Variants of a minibinder against sigma-70

The target was RNA polymerase subunit sigma-70 from Gammaproteobacteria, possibly a single domain of it: MDSAFNAMLQDNQGALERLARRYAGREDWRDLVQEMQLQLWRSFDSFDGRAQQSTWVYRVALNTALSHVRKPRREHLPLEAAPEAGCTGDTRDPMAVLDEFLAGLDPVARSLLLLDLEGLPREQIADVLGLTPNAVAVRMTRLRQAFEQRFLED

The starting binder had 88 residues: PTRMERLEQPILDAIERLFGLAEDEPDEMEAMRKIRKFLAGYLEVRDAARAGGGPTPEQSAALVQNMVNISYNAYFLLDLIEERQARQ

Co-folded model of the target and the binder:
Amino acid sequence: MDSAFNAMLQDNQGALERLARRYAGREDWRDLVQEMQLQLWRSFDSFDGRAQQSTWVYRVALNTALSHVRKPRREHLPLEAAPEAGCTGDTRDPMAVLDEFLAGLDPVARSLLLLDLEGLPREQIADVLGLTPNAVAVRMTRLRQAFEQRFLED
Amino acid sequence: PTRMERLEQPILDAIERLFGLAEDEPDEMEAMRKIRKFLAGYLEVRDAARAGGGPTPEQSAALVQNMVNISYNAYFLLDLIEERQARQ
Repeated sequence: MDSAFNAMLQDNQGALERLARRYAGREDWRDLVQEMQLQLWRSFDSFDGRAQQSTWVYRVALNTALSHVRKPRREHLPLEAAPEAGCTGDTRDPMAVLDEFLAGLDPVARSLLLLDLEGLPREQIADVLGLTPNAVAVRMTRLRQAFEQRFLED
Repeated sequence: PTRMERLEQPILDAIERLFGLAEDEPDEMEAMRKIRKFLAGYLEVRDAARAGGGPTPEQSAALVQNMVNISYNAYFLLDLIEERQARQ
């Protein structure tokens, strides 16, 4: 581990934590961050520095997060164990509204929305997700319409 | 009134509660600053839409975008507060 890798982590730690918190539970997101860091470390030597560093970081982080979500960990999804899973009708808490919307999205749509919320331009989102910029634009339009339908219309 | 307009007061109340719990931690202060920015943007677009007899499609998109950003940063601020309190 050299100073270049540590500087890269320092520059991107906030993004790793923000993403990890949206894919892992309250007790697991630190483990997911550590896994993201490990995957970045393993691929650091192959990163040639010619692409944007943040693009590479987001790609590795999201691939790691998606693998985490696909693991069969029932205890991290308390759908059967928690009555609070039925809080879909209560919109008084902004956290519940956004969290419910994100939970209903397929993994690609969730990643696309989260990258947009991180402020990435459409071309960079396309690069991270392996989509064309036009495909990103179409999907973003549908996501915004779906969110609007959920929260602006009965 | 739209569903978004019905959500406005609950959102303001939630923000007030979070800001009352937040402390002078750099990441908590940054999250609050972002929430204030997007809330101001939301209210500005809302006021312009009311003056114009209802939101245009562009204004509706802006209202939604500001609300999503408010929720995202409020979600993050709550996580930070809970983590700090758990360490204490």

The site on the target was mostly helical. It included a basic patch around Arg18, Arg21, Arg22 and Arg30, a largely nonpolar stretch from Pro94 to Leu98 flanked by Asp93 and Asp99, and a helix bearing Arg144, Phe147, Phe151 and Leu152. Every structure and outcome described here was computed, not measured.

The first trial put glutamate in place of the binder's Tyr75, on helix 3. The starting design could not be placed reliably on the target, so the tyrosine had no contacts to read. The variant ranked far better and became the running best. Glu75 formed salt bridges with target Arg22 and Arg92, which may have helped settle the binder despite the nearby negative charge of Asp99.

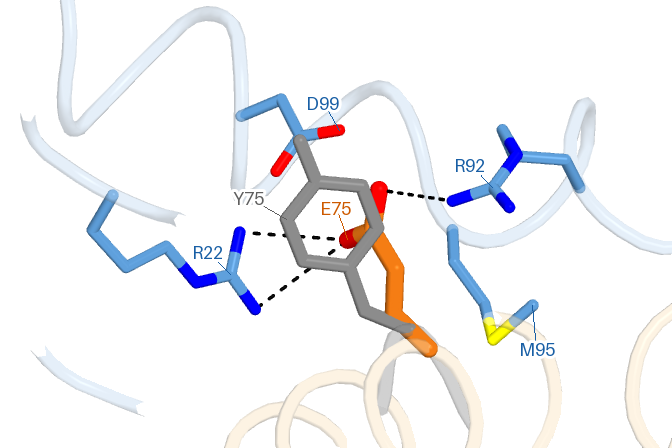
Glutamate (orange) in place of Tyr75 (gray), with target Arg22, Arg92, Met95 and Asp99 in blue. Throughout, dashed lines are the polar contacts of just the one model drawn; some don't hold up in repeat predictions, and the text doesn't count them.

Next came alanine in place of Pro10, a helix 1 residue that rested against target Pro94. The calculation strongly disfavored it, and proline stayed. No dependable complex emerged, so there were no contacts to explain the drop.

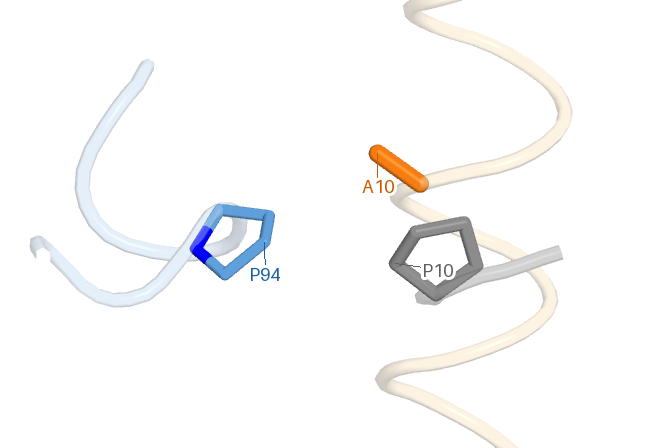
Alanine in place of Pro10, with target Pro94.

The third trial put lysine in place of Asp79, on helix 3, which made salt bridges with target Arg21 and Arg92. It ranked far worse and was dropped. The binder's position became uncertain, plausibly because a positive charge now sat where those arginines had found a negative one.

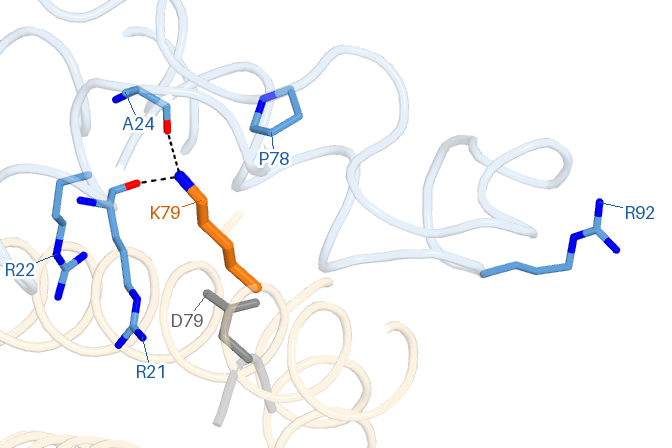
Lysine in place of Asp79, with target Arg21, Arg22 and Arg92.

The fourth trial paired two swaps on helix 3, leucine in place of Val68 and arginine in place of Leu78. The valine had touched target Phe147 and Phe151, and Leu78 had lain against target Thr88, Thr91 and Arg92. This design was predicted to bind more tightly, and both swaps were carried forward. The binder shifted, with Leu68 still on target Phe147, while Arg78 formed a salt bridge with target Asp99 and a hydrogen bond to the Met95 backbone. Binder Ala14 and Leu18 also reached that methionine. The new polar contacts may have helped, but neither swap was tested alone.

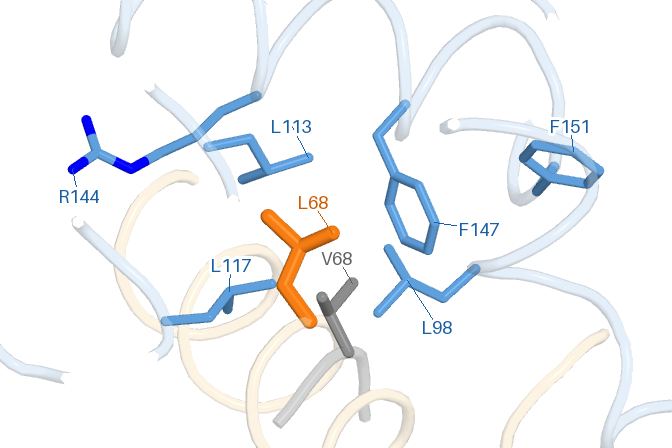
Leucine in place of Val68, with target Leu98, Leu113, Leu117, Phe147 and Phe151.

Tryptophan then went in place of Val64, which sat on helix 3 against target Arg144 and Glu148. The variant ranked worse, so valine remained. The indole spread across target Leu113, Met140, Leu143, Arg144 and Phe147, but hydrogen bonds were lost from binder Gln65 to target Arg144 and from binder Glu75 to the target Val97 backbone. The bulky ring probably disturbed its neighbors more than its added packing could repay.

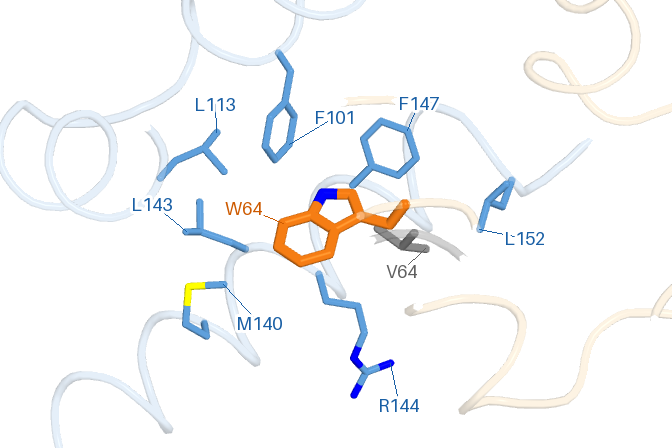
Tryptophan in place of Val64, with target Leu113, Met140, Leu143, Arg144 and Phe147.

The sixth trial put alanine in place of Pro10 on the running best, where the proline still touched target Pro94. The calculation favored the swap, and it was kept. Ala10 held the same contact, while binder Arg3 gained hydrogen bonds to target Arg150 and Asp154, and binder Met67 reached target Leu152. Alanine suits a helix better than proline and may have let helix 1 sit more comfortably. Given the second trial, any such benefit apparently depended on the intervening swaps at 68 and 78.

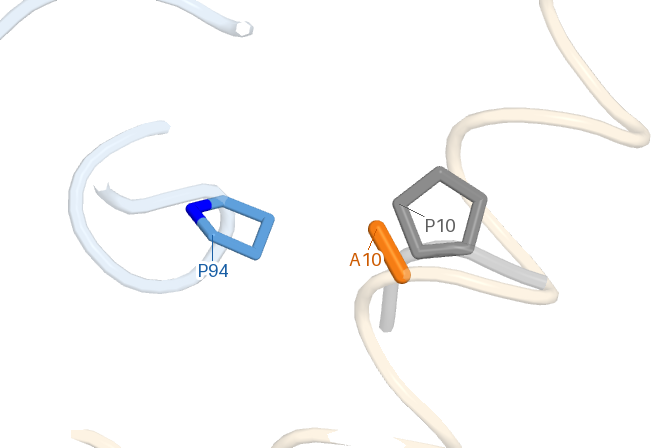
Alanine in place of Pro10, beside target Pro94.

The seventh trial combined valine in place of Tyr72 with phenylalanine in place of Ala74, both on helix 3. The tyrosine had lain among target Arg18, Arg22, Leu98, Leu114 and Leu117 and hydrogen-bonded to Glu118, while the alanine touched target Met95. Predicted binding was far weaker, and neither swap survived. In the shifted complex, Val72 reached only target Leu117, and Phe74 stayed on target Met95. Losing the tyrosine's reach and hydroxyl is a likely cause, though crowding by the phenylalanine cannot be excluded.

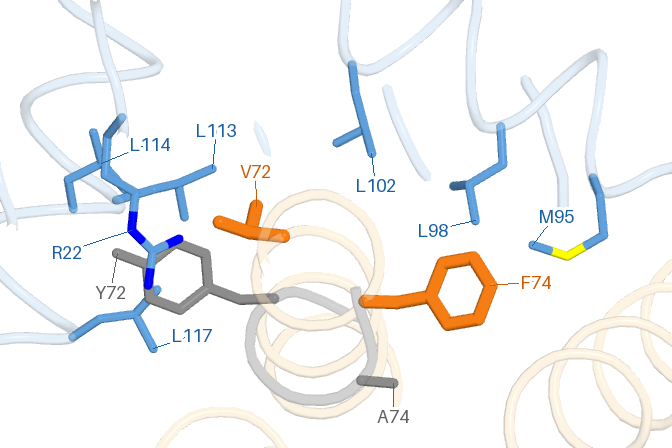
Valine in place of Tyr72 and phenylalanine in place of Ala74, with target Arg22, Met95, Leu98, Leu114 and Leu117.

On helix 1, lysine was tried in place of Arg3, which ran along target Phe151 through Asp154 and hydrogen-bonded to the backbone at Arg150 and Glu153. The ranking hardly moved, and arginine stayed. Lysine lost target Glu153 but kept the bonds to Arg150 and Asp154 and the packing on Phe151 and Leu152, suggesting that either long, basic side chain could serve.

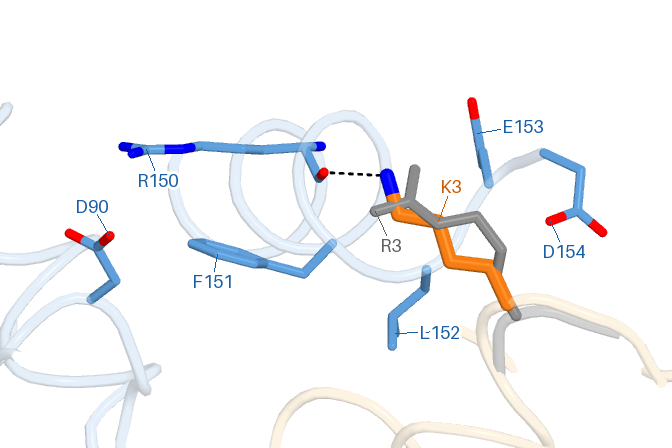
Lysine in place of Arg3, with target Arg150 through Asp154.

The ninth trial put alanine in place of the adjacent Met4, which leaned on target Leu152. The calculation had no clear preference, leaving the running best unchanged. Alanine still touched that leucine, so the rest of the methionine probably contributed little.

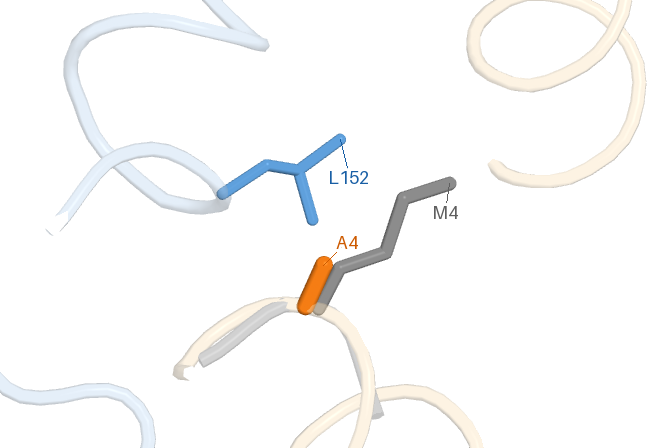
Alanine in place of Met4, with target Leu152.

The tenth trial put arginine in place of Glu75, which at this stage paired with target Arg22, touched Met95 and hydrogen-bonded to the Leu98 backbone, close to Asp99. The two designs ranked about equally, and glutamate was retained. Arg75 formed a salt bridge with target Asp99 and faced the like charge of Arg22. With opposite charges on either side, each residue seemingly got one attraction and one repulsion, so negative charge was not essential here in this background.

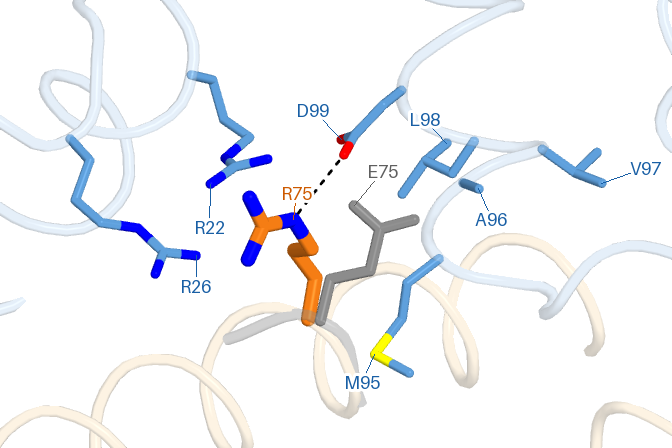
Arginine in place of Glu75, with target Arg22, Met95, Leu98 and Asp99.

Isoleucine followed in place of Phe76, whose ring extended from helix 3 onto target Arg18 and Arg21. Predicted binding was essentially unchanged, and the swap was set aside. Isoleucine touched only the first of these arginines, which implied that the ring's wider coverage mattered little.

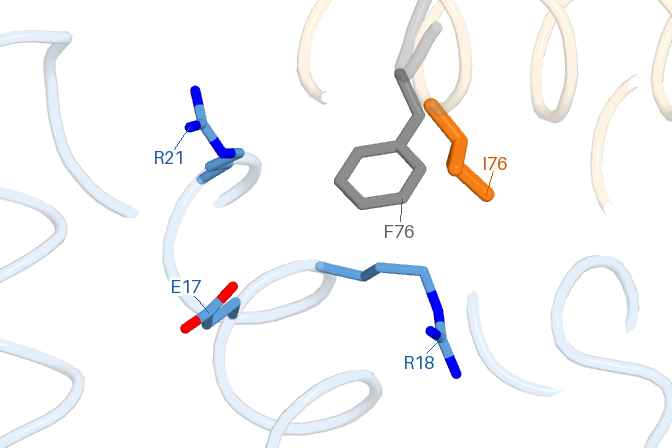
Isoleucine in place of Phe76, with target Glu17, Arg18 and Arg21.

The twelfth trial put aspartate in place of Val64, then in contact with target Arg144, Phe147 and Glu148. The variant was predicted to bind more weakly and was not kept. Asp64 lost target Phe147 and brought its charge close to Glu148 without forming a salt bridge to Arg144. Repulsion and reduced nonpolar packing were the likely costs.

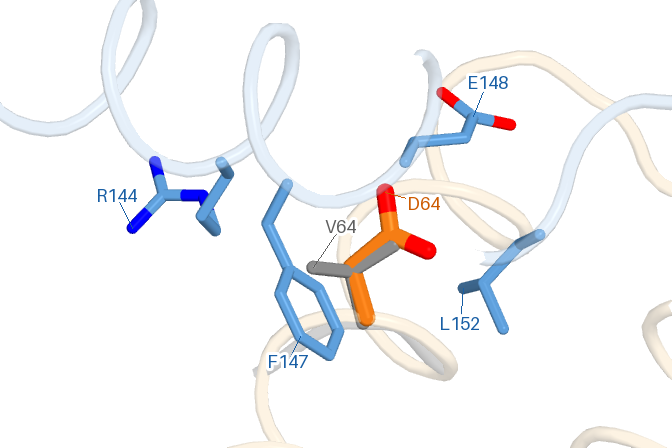
Aspartate in place of Val64, with target Arg144, Phe147, Glu148 and Leu152.

Arginine was then tested in place of Phe76, the ring lying on target Arg18 and Arg21. It ranked level with the running best, which stood. Arg76 packed against target Arg18 despite their shared charge. Together with the isoleucine result, this suggested a permissive position.

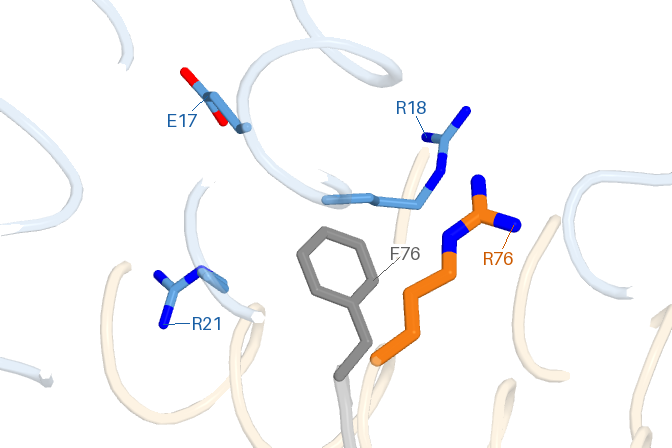
Arginine in place of Phe76, with target Glu17, Arg18 and Arg21.

Near the end of helix 3, aspartate went in place of Glu83, a salt-bridge partner of target Arg21 and Arg30. The swap was neither favored nor disfavored, so glutamate stayed. Asp83 kept both partners and added target Arg26, while binder Glu75 and Arg78 lost their bridges to target Arg22 and Asp93, respectively. The gains and losses may have cancelled.

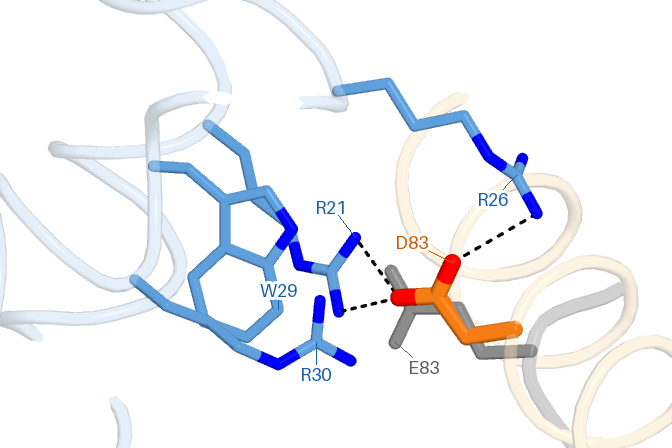
Aspartate in place of Glu83, with target Arg21, Arg26, Trp29 and Arg30.

The fifteenth trial put tyrosine in place of Ser71, a helix 3 residue that only grazed target Met95 and Leu98. It ranked about the same and was not adopted. The ring packed against target Val97 and Phe147, while binder Arg78 came near the like charges of target Arg22 and Arg26. The contacts did not clearly explain why the extra packing brought no gain.

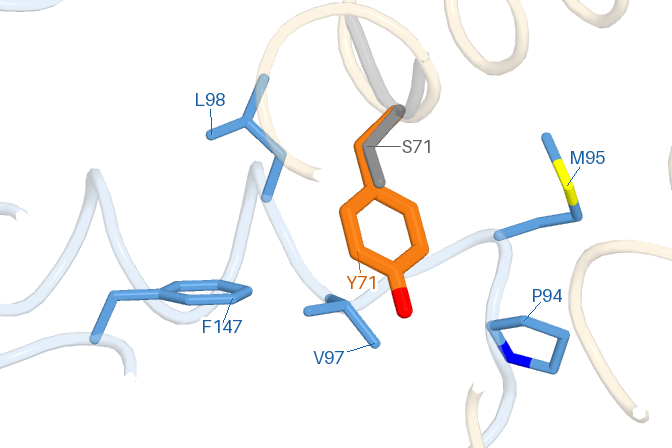
Tyrosine in place of Ser71, with target Met95, Val97, Leu98 and Phe147.

The best design overall came from the sixth trial and ranked far better than the start. It carried Ala10, Leu68, Glu75 and Arg78, and its interface was predicted with confidence.

Its sequence was: PTRMERLEQAILDAIERLFGLAEDEPDEMEAMRKIRKFLAGYLEVRDAARAGGGPTPEQSAALVQNMLNISYNAEFLRDLIEERQARQ

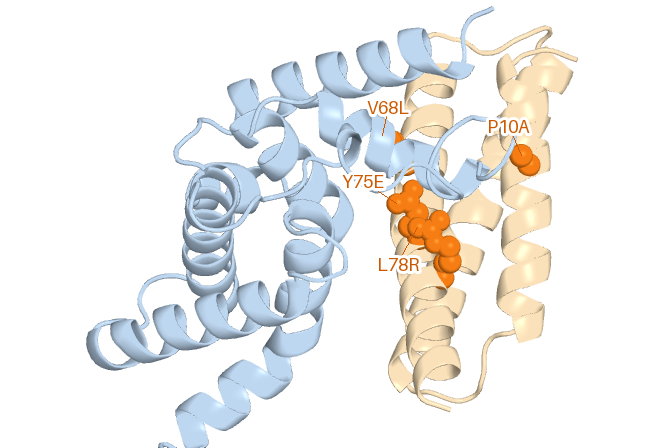
The final complex, with the target pale blue, the binder pale orange and the side chains changed from the start as orange spheres.

Overall, the predictions favored a binder that presented helix 3 as its main contact surface, with acidic residues at 79 and 83 facing the target's arginines. Either acid served at 83, whereas lysine at 79 was strongly disfavored. Position 75 did far better as glutamate than as tyrosine and later accepted arginine. Tyr72 spanned the target's leucines and bonded to its Glu118, and was best kept along with the small Ala74. Leu68 and Arg78 were favored as a pair, ending up against target Phe147 and Asp93, respectively. Position 64 preferred compact, nonpolar valine, beside the binder's hydrogen-bonding Gln65.

Helix 1 added a long basic residue at 3 against the target's C-terminal end and alanine at 10 against target Pro94, the latter favored only once Leu68 and Arg78 were present. Binder positions 4, 71 and 76 tolerated the swaps tried. The calculations argued against a positive charge at 79, a bulky or acidic residue at 64, and shrinking 72 while enlarging 74.